# Mutating an antibody Fv against Immunity protein 27

The target is Immunity protein 27 of a bacterial polymorphic toxin system.

Target sequence: MNSNMIDHSEVEIAGRWIEADGKIRPDEACHRIEQLTEKHLTQIVNSPIGGDWEILYRDPSDGRYWEKTYPQGEMQGGGPPCLRAIDIAEARSKYDVAGS

Starting heavy chain (HC) and light chain (LC), each numbered sequentially: VH: EVQLQESGPSLVKPSQTLSLTCSVTGDSITRRLWSWIRKFPGNKLEYMGYINPLGETYYHPSLKSRISITRDTSKNQYYLQLNSVTTEDTATYYCARNDGRYWGQGTSVTVSS VL: DIVLTQSPATLSVTPGDSVSLSCRASQSIGFFLHWYQQKSHESPRLLIKYTSQSMSGIPSRFSGSGSGTDFTLSINSVETEDFGMYFCQQSARYPKTFGGGTKLEIK

Computed backbone of the complex, before any changes:
């Protein structure tokens, strides 16, 4: 089983920063998001306005669109990332992706 | 390992089209964003644009009327065309993976009569 | 476009000195600031991504810090191989933009 894959029923992977032994560090979801975006997902485009704050990916195994965002981006260091499935209408509207 | 290499003419006359090729080995151009960047005399770097896995492009607004980035996925190559060049387009041109991790060695292009 | 202002334009040092290179953004870019080295006749080399994440194979004497609008590349005990140009680059908004560079040269 490849832990770098996304199950078809999954729609969101939300990273969190956790406190352990008085230190703040990324949780397992943060590490999974990093692995998926490096090893599995196809990077399509960055938001023209948001740059690396908002990145659109496509899962080559099932064709779903995913966006990586920083929901707590006001935090020092940008906060933990979130990877969320979006439909093609949102992908077209937000990322100016040509229709098929 | 990922390698990029630019090829094309080193001299182009004003008003002509500058055409460059980037050959990519060790990675697929259908998986990531691939960009062109140029460095002017005086060490000013300019991000020109990218092509994505769907063949869609982003262009720097100042170049949008003159630039075209295309690809040939069967050759694992992507291309720069810059129309109506002037001496102000004299620069070293780089192809690079858009995350900045892999760059070609650069090709010097002079626009001169 | 986001303007990145690098200072100083030129930094003359003796090998063994420790130095700091500044990059200031015209508006907040979060942590989406990257540092490149470019030596004569070479292509740019990505040293540090996302403010402080060193690329594989980069000597530990290079480190990055900052956030928002003010960023620093630190070189602890400069070596002769370090002389050259240093550029910052932001990826928080398109178009991606580069700073004007800092030339690190031998005193």
């Amino acid at each position: 089983m490849n832990s770098n894959m996304i199950d078809h029923s999954e729609v969101e992977i939300a990273g969190r920063w956790i406190e352990a032994d008085g230190k703040i560090r990324p949780d397992e979801a943060c590490h999974r998001i990093e692995q998926l975006t490096e090893k599995h997902l196809t990077q399509i485009v960055n938001s023209p306005i948001g740059g690396d704050w908002e990145i659109l990916y496509r899962d080559p195994s099932d064709g779903r669109y995913w966006e990586k965002t920083y929901p707590q981006g006001e935090m020092q260091g940008g906060g933990p990332p979130c990877l969320r499935a979006i439909d093609i209408a949102e992908a077209r509207s937000k990322y100016d992706v040509a229709g098929s | 390992e990922v390698q990029l290499q630019e090829s094309g003419p080193s001299l182009v006359k004003p008003s002509q089209t500058l055409s460059l090729t980037c050959s990519v080995t060790g990675d697929s151009i259908t998986r990531r964003l691939w960009s062109w960047i140029r460095k002017f005399p005086g060490n000013k770097l300019e991000y020109m644009g990218y092509i994505n896995p769907l063949g869609e492009t982003y262009y720097h607004p100042s170049l949008k009327s003159r630039i075209s980035i295309t690809r040939d996925t069967s050759k694992n190559q992507y291309y720069l065309q810059l129309n109506s060049v002037t001496t102000e387009d004299t620069a070293t041109y780089y192809c690079a993976r858009n995350d900045g991790r892999y760059w070609g060695q650069g090709t010097s292009v002079t626009v001169s009569s | 476009d986001i303007v990145l202002t690098q200072s100083p334009a030129t930094l003359s040092v003796t090998p063994g000195d420790s130095v700091s290179l500044s990059c200031r953004a015209s508006q907040s870019i979060g942590f989406f600031l990257h540092w490149y080295q470019q030596k004569s006749h070479e292509s740019p080399r990505l040293l540090i991504k996302y403010t402080s994440q060193s690329m594989s194979g980069i000597p530990s004497r290079f480190s990055g810090s900052g956030s928002g609008t003010d960023f620093t590349l630190s070189i602890n005990s400069v070596e002769t191989e370090d002389f050259g140009m240093y550029f910052c680059q932001q990826s928080a908004r398109y178009p991606k933009t580069f700073g004007g560079g800092t030339k690190l040269e031998i005193k």

Every structure and outcome here is a computed prediction, and none rests on a binding measurement.

## Step 1: HC Y50K

It would seem that HC Y50K leaves predicted affinity for the target higher. In CDR-H2, the tyrosine only grazes target V45 and N46, whereas the lysine hydrogen-bonds to N46. A flexible chain ending in an amine probably reaches this polar partner more easily than a rigid ring does.

The surroundings shift too. HC E56 gains contact with target V97, and HC Y58 with V45. HC R31 and R32 lose backbone hydrogen bonds to target Q43 and E38, respectively, and HC P53 leaves Q43. The variant becomes the working design.

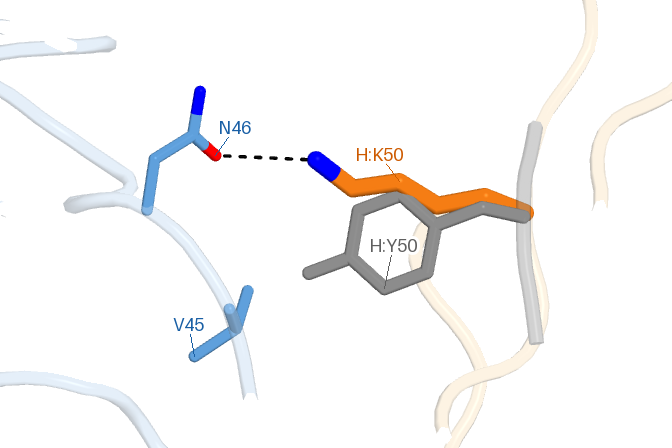
HC Y50K beside target V45 and N46, with the old side chain gray, the new one orange and target residues blue. These views use one predicted model apiece and draw its polar contacts as dashes; the text counts only contacts that most of the models share.

## Step 2: LC I29L and LC Y50F

With LC I29L and LC Y50F, the binder is predicted to bind less tightly. Position 29 in CDR-L1 brushes target W53 with either side chain. In CDR-L2, the tyrosine lightly contacts target D52, while phenylalanine keeps no lasting contact. Removing a hydroxyl near a carboxylate is a plausible cost, although the mutations are not separated. Both are dropped.

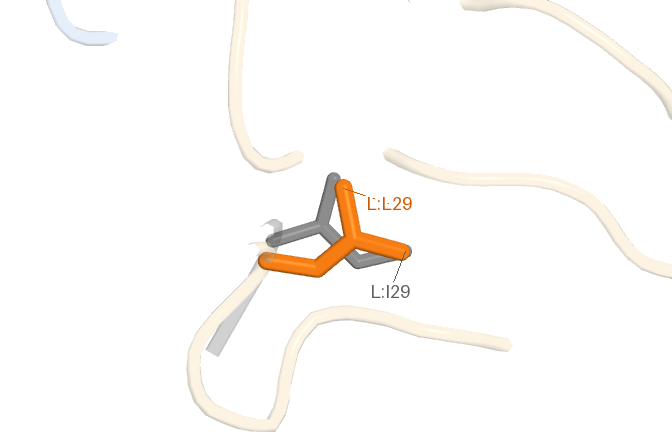
LC I29L, with no target residue near enough to draw.

## Step 3: LC I29D and LC R93E

Benchmarked against the working design, the LC I29D and LC R93E variant ranks far lower for predicted binding. Beforehand, LC I29 skims target W53, and LC R93 in CDR-L3 skims I49, G50 and G51. The variant has no reliable modelled placement, so its contacts cannot explain the result. Added negative charge near a target loop carrying D52 may be unfavorable. Neither mutation is kept.

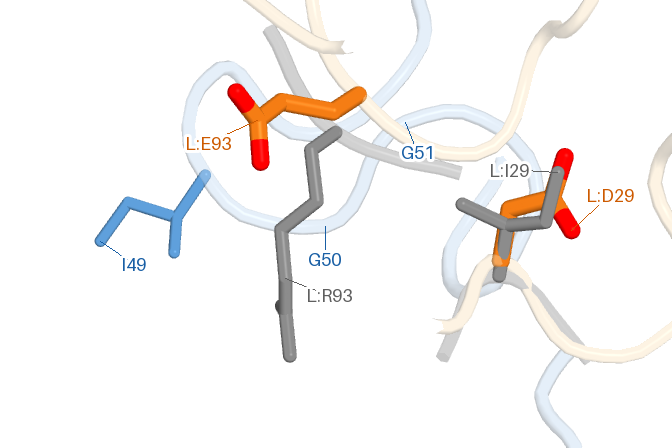
LC R93E and LC I29D, shown with target I49, G50 and G51.

## Step 4: HC P53N and LC R93E

It would seem that HC P53N with LC R93E leaves computed affinity much lower. The CDR-H2 proline rests against target T42, while asparagine contacts I44 instead. LC E93 gives up the arginine's faint contacts.

HC R32 regains its backbone bond to target E38, and HC R97 forms a salt bridge with that residue, but the like-charged HC D99 also comes close. Meanwhile, HC L33, K50 and Y58 lose their respective contacts with target I44, N46 and V45. This suggests a loosened hold on the target strand, and the pair is discarded.

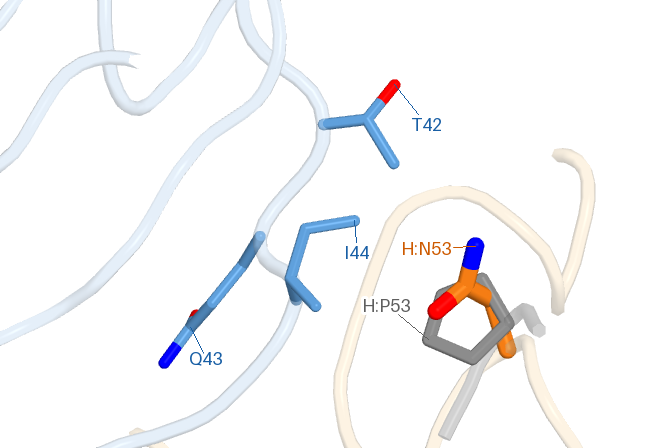
HC P53N alongside target T42, Q43 and I44.

## Step 5: LC Q53A

With LC Q53A, the binder appears in the model to bind about as tightly. Neither side chain at this CDR-L2 position has a persistent target contact, so shortening it probably costs little. HC N52 gains some packing with target I44, without a clear benefit. The working design keeps glutamine.

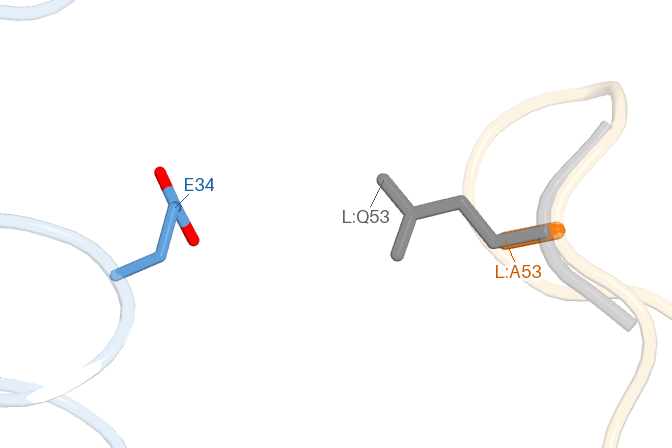
LC Q53A, shown with target E34.

## Step 6: HC Y58F and LC Y50F

Against the working design, the HC Y58F and LC Y50F variant ranks lower for predicted binding. Either ring at HC 58 in CDR-H2 lies against target V45. LC F50 again loses the light contact with target D52. Its presence in both this step and step 2 makes it a suspect, but it is never tested alone. Both tyrosines stay.

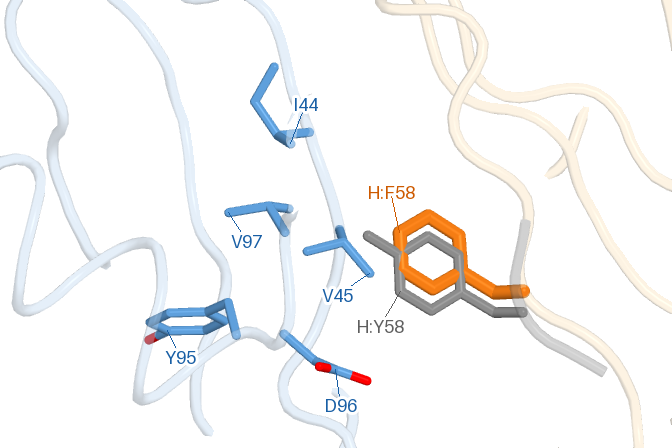
HC Y58F near target I44, V45, Y95, D96 and V97.

## Step 7: LC F31Q and LC A92S

It would seem that LC F31Q with LC A92S leaves predicted affinity far lower. The CDR-L1 phenylalanine covers target Y70, G77 and G78, whereas glutamine only brushes Y70 and G77. Glycines leave the backbone exposed, offering a surface that suits a flat ring. In CDR-L3, serine replaces alanine's slight contacts along target G50 to W53 with a hydrogen bond to W53. That bond may be too little to offset the lost aromatic packing. Neither mutation carries forward.

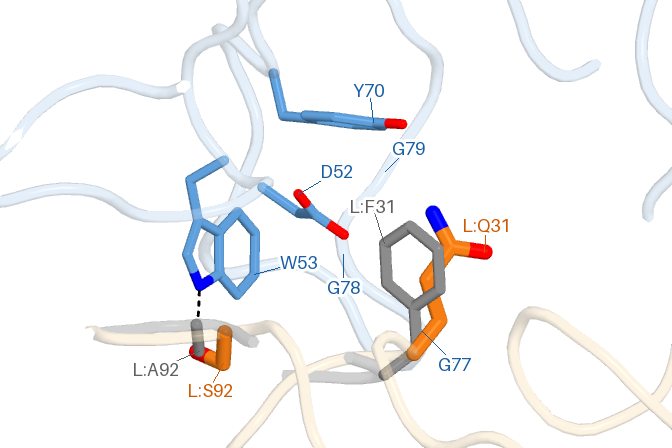
LC F31Q and LC A92S with target D52, W53, Y70 and G77 to G79.

## Step 8: HC Y58D and LC F31P

With HC Y58D and LC F31P, the binder is expected to bind much less tightly. Aspartate, short and charged, loses the tyrosine's contact with hydrophobic target V45. Proline still meets target G77 and G78 but exchanges Y70 for W53. The HC K50 bond to target N46 and the HC E56 contact with V97 also disappear. An aromatic ring is removed from each chain, and either loss could matter. The pair is dropped.

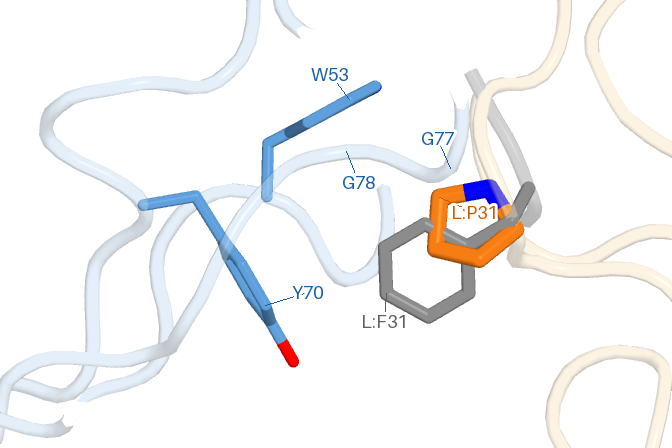
LC F31P beside target W53, Y70, G77 and G78.

## Step 9: HC E56W

Compared with the working design, HC E56W ranks far lower for predicted binding. This CDR-H2 glutamate contacts target V97 and accepts a hydrogen bond from the backbone of A98. Tryptophan touches V97 and I44 but loses that bond.

HC L33 and Y58 also lose packing with target I44 and V45, although HC N52 gains it with I44, and LC Y94 with target N46 and G51. The bulky ring probably disturbs its neighbors as well as removing a useful acceptor. Glutamate stays.

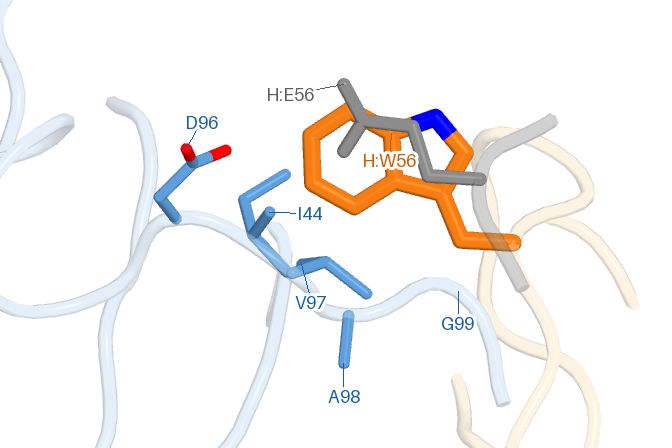
HC E56W with target I44 and D96 to G99.

## Step 10: HC N52D and LC S91G

It would seem that HC N52D with LC S91G leaves computed affinity much lower. In CDR-H2, N52 hydrogen-bonds to the backbone of target I44. In CDR-L3, S91 nestles against target D52, bonding both backbone to backbone and through a side chain. The variant cannot be placed with confidence. Aspartate lacks asparagine's donor group and glycine lacks serine's hydroxyl, so either could remove an anchor. Neither is kept.

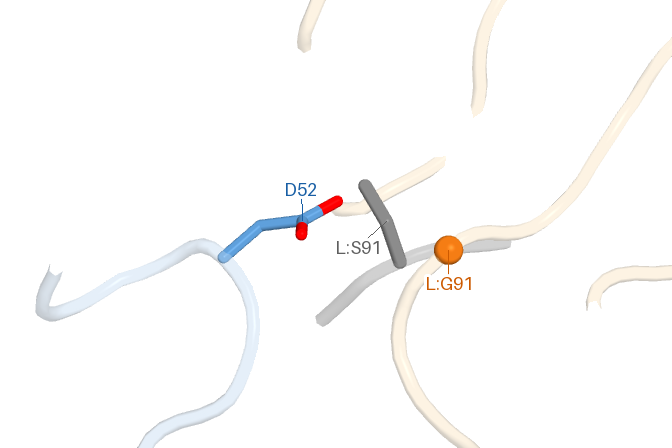
LC S91G next to target D52.

## Step 11: HC L54F and LC R93G

With HC L54F and LC R93G, the binder is predicted to bind more tightly. The CDR-H2 leucine packs only against target I44, while phenylalanine also reaches R58, Y65 and S100. The larger ring seems to fill a patch that leucine leaves partly uncovered. Glycine sheds LC R93's marginal contacts with target I49 to G51. The contacts point toward the phenylalanine as the source of the gain, but neither mutation is isolated. Both enter the working design.

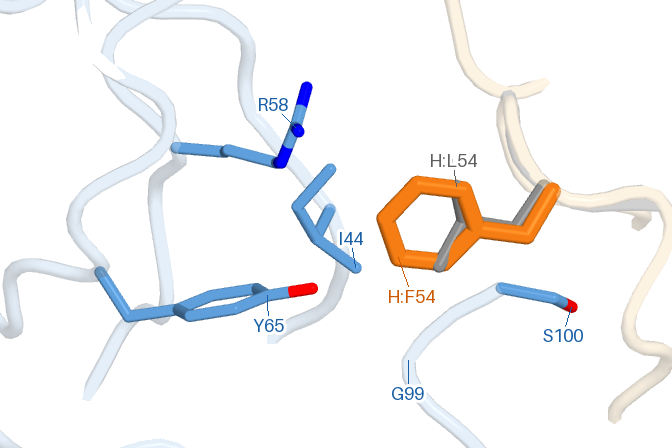
HC L54F among target I44, R58, Y65, G99 and S100.

## Step 12: HC P53N

Benchmarked against the updated working design, HC P53N ranks far lower for predicted binding. Proline now contacts target T42 and I44, and asparagine retains only T42. HC F54 loses target Y65, HC Y58 loses a hydrogen bond to the backbone of target D96, and LC K49 loses a salt bridge with target E38. Proline's rigidity may hold CDR-H2 in a shape that supports the wider interface. This single mutation also suggests that P53N contributes to the loss in step 4. Proline stays.

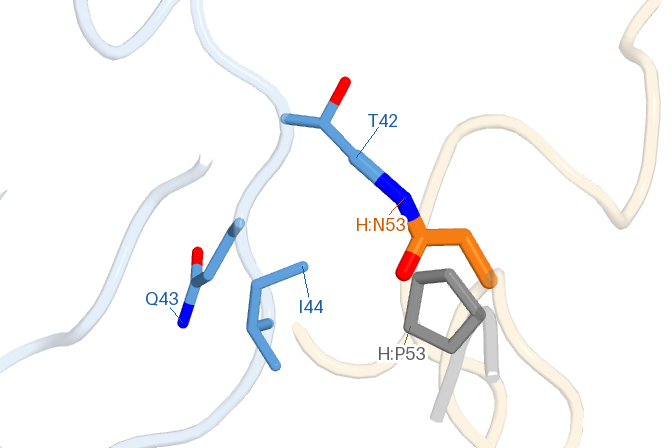
HC P53N near target T42, Q43 and I44.

## Step 13: HC F54E

It would seem that HC F54E leaves predicted affinity roughly where it was. Glutamate keeps the contact with target I44, forms a salt bridge with R58 and hydrogen-bonds to Y65, while giving up S100. HC N52 gains packing with target I44 as HC P53 loses it, and LC Y94 meets target P48. Well-matched polar bonds apparently substitute for the ring's broader coverage. The working design retains phenylalanine.

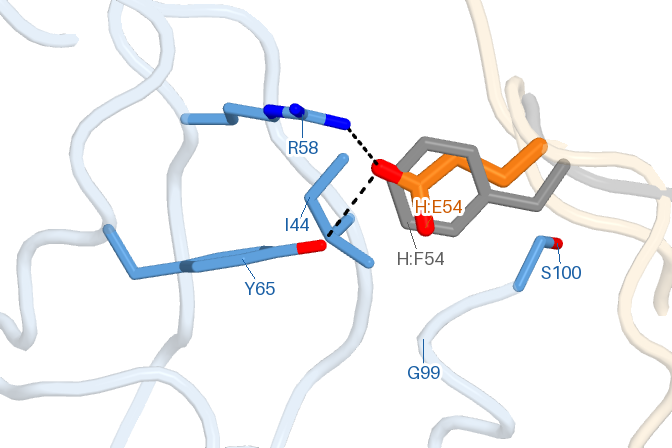
HC F54E among target I44, R58, Y65, G99 and S100.

## Step 14: HC L33I and LC S91D

With HC L33I and LC S91D, the binder is expected to bind far less tightly. The CDR-H1 leucine sits against target Q43 and I44, and LC S91 bonds to target D52. No dependable bound structure emerges for the variant. Aspartate facing D52 could be repelled, and isoleucine's branching near the backbone could alter the fit, but their effects cannot be separated. Both are discarded.

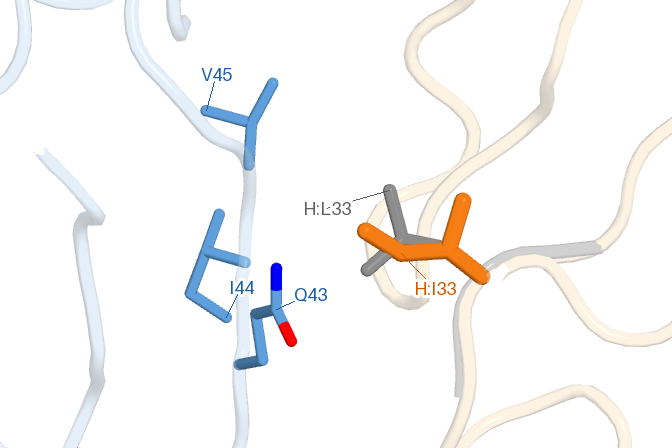
HC L33I laid onto the earlier design's pose, beside target Q43, I44 and V45.

## Step 15: LC I29L and LC G30F

Against the working design, the LC I29L and LC G30F variant ranks much lower for predicted binding. Both original CDR-L1 residues graze target W53. Leucine loses that contact, while phenylalanine packs against W53. These contacts do not explain so large a drop, though replacing glycine might strain the loop. Neither mutation is kept.

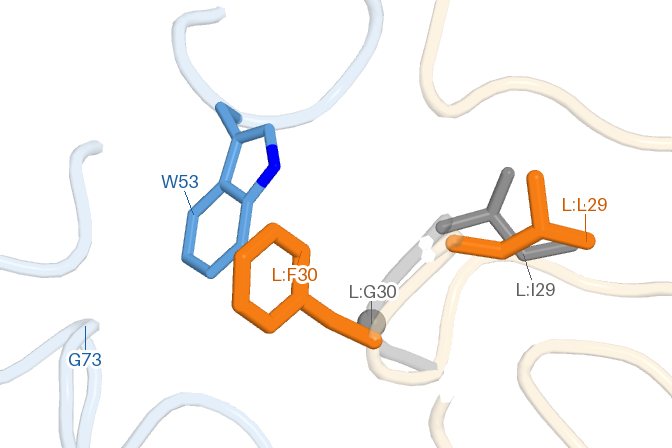
LC G30F and LC I29L, shown with target W53 and G73.

## Step 16: HC F54Y and LC S91Q

It would seem that HC F54Y with LC S91Q leaves modelled affinity far lower. Tyrosine keeps target I44 and hydrogen-bonds to R58, but no longer packs against R58, Y65 or S100. HC P53 loses target I44, and HC Y58 loses its bond to target D96. Glutamine makes the same kinds of contact with target D52 as serine does. Either larger side chain might shift the fit, so the cause remains open. The pair is dropped.

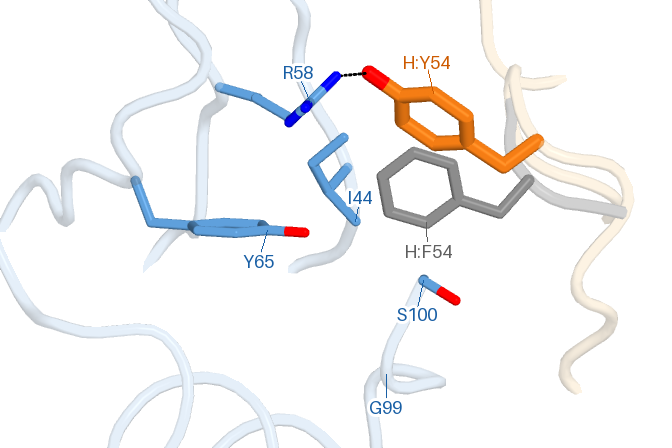
HC F54Y near target I44, R58, Y65, G99 and S100.

## Step 17: LC S91H

With LC S91H, the binder is predicted to bind much less tightly. Serine's bonds to target D52 give way to an uncertain placement of the whole binder. Histidine can hydrogen-bond, but its ring may be too large here. Every variant replacing this serine fares far worse, consistent with a need for a small, neutral hydrogen-bond donor, though only this step isolates the position. Serine stays.

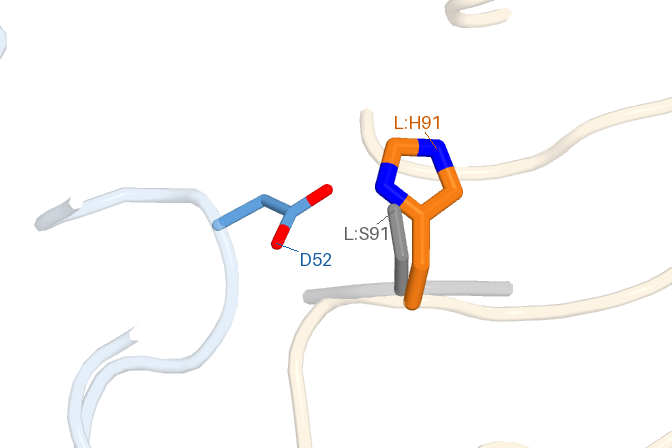
LC S91H next to target D52.

## The resulting design

The best design is the one from step 11, carrying HC Y50K, HC L54F and LC R93G. Its predicted binding is far better than the starting design's, and its interface is modelled with confidence.

Final sequences: VH: EVQLQESGPSLVKPSQTLSLTCSVTGDSITRRLWSWIRKFPGNKLEYMGKINPFGETYYHPSLKSRISITRDTSKNQYYLQLNSVTTEDTATYYCARNDGRYWGQGTSVTVSS VL: DIVLTQSPATLSVTPGDSVSLSCRASQSIGFFLHWYQQKSHESPRLLIKYTSQSMSGIPSRFSGSGSGTDFTLSINSVETEDFGMYFCQQSAGYPKTFGGGTKLEIK

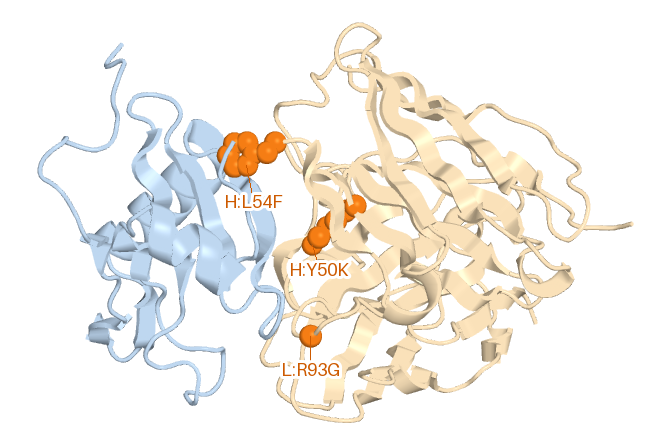
The final complex, with the target pale blue, the binder pale orange and side chains that differ from the start as orange spheres.

## What the predictions favor against this target

Along the target strand from T42 to N46, the predictions favor lysine at HC 50 to bond with N46 and a rigid proline at HC 53. HC L33 supplies packing there and HC N52 a hydrogen bond. The target patch of I44, R58 and Y65 accepts either an aromatic phenylalanine or a salt-bridging glutamate at HC 54. HC E56 and Y58 bond to the backbone of target A98 and D96, and the Y58 ring covers V45.

On the light chain, the favored arrangement holds target D52 with a small serine at LC 91 and a tyrosine hydroxyl at LC 50. Aromatic LC F31 and F32 cover the surface around target W53, Y70, G77 and G78, while framework LC K49 pairs with target E38. LC 53 tolerates alanine, and LC 93 can do without a side chain.

The clearest changes to avoid are HC P53N, HC E56W and LC S91H. Paired mutations also argue, less directly, against removing the rings at LC 31 and HC 58, losing the LC Y50 hydroxyl, enlarging LC G30, or adding acidic residues near the target's D52 loop.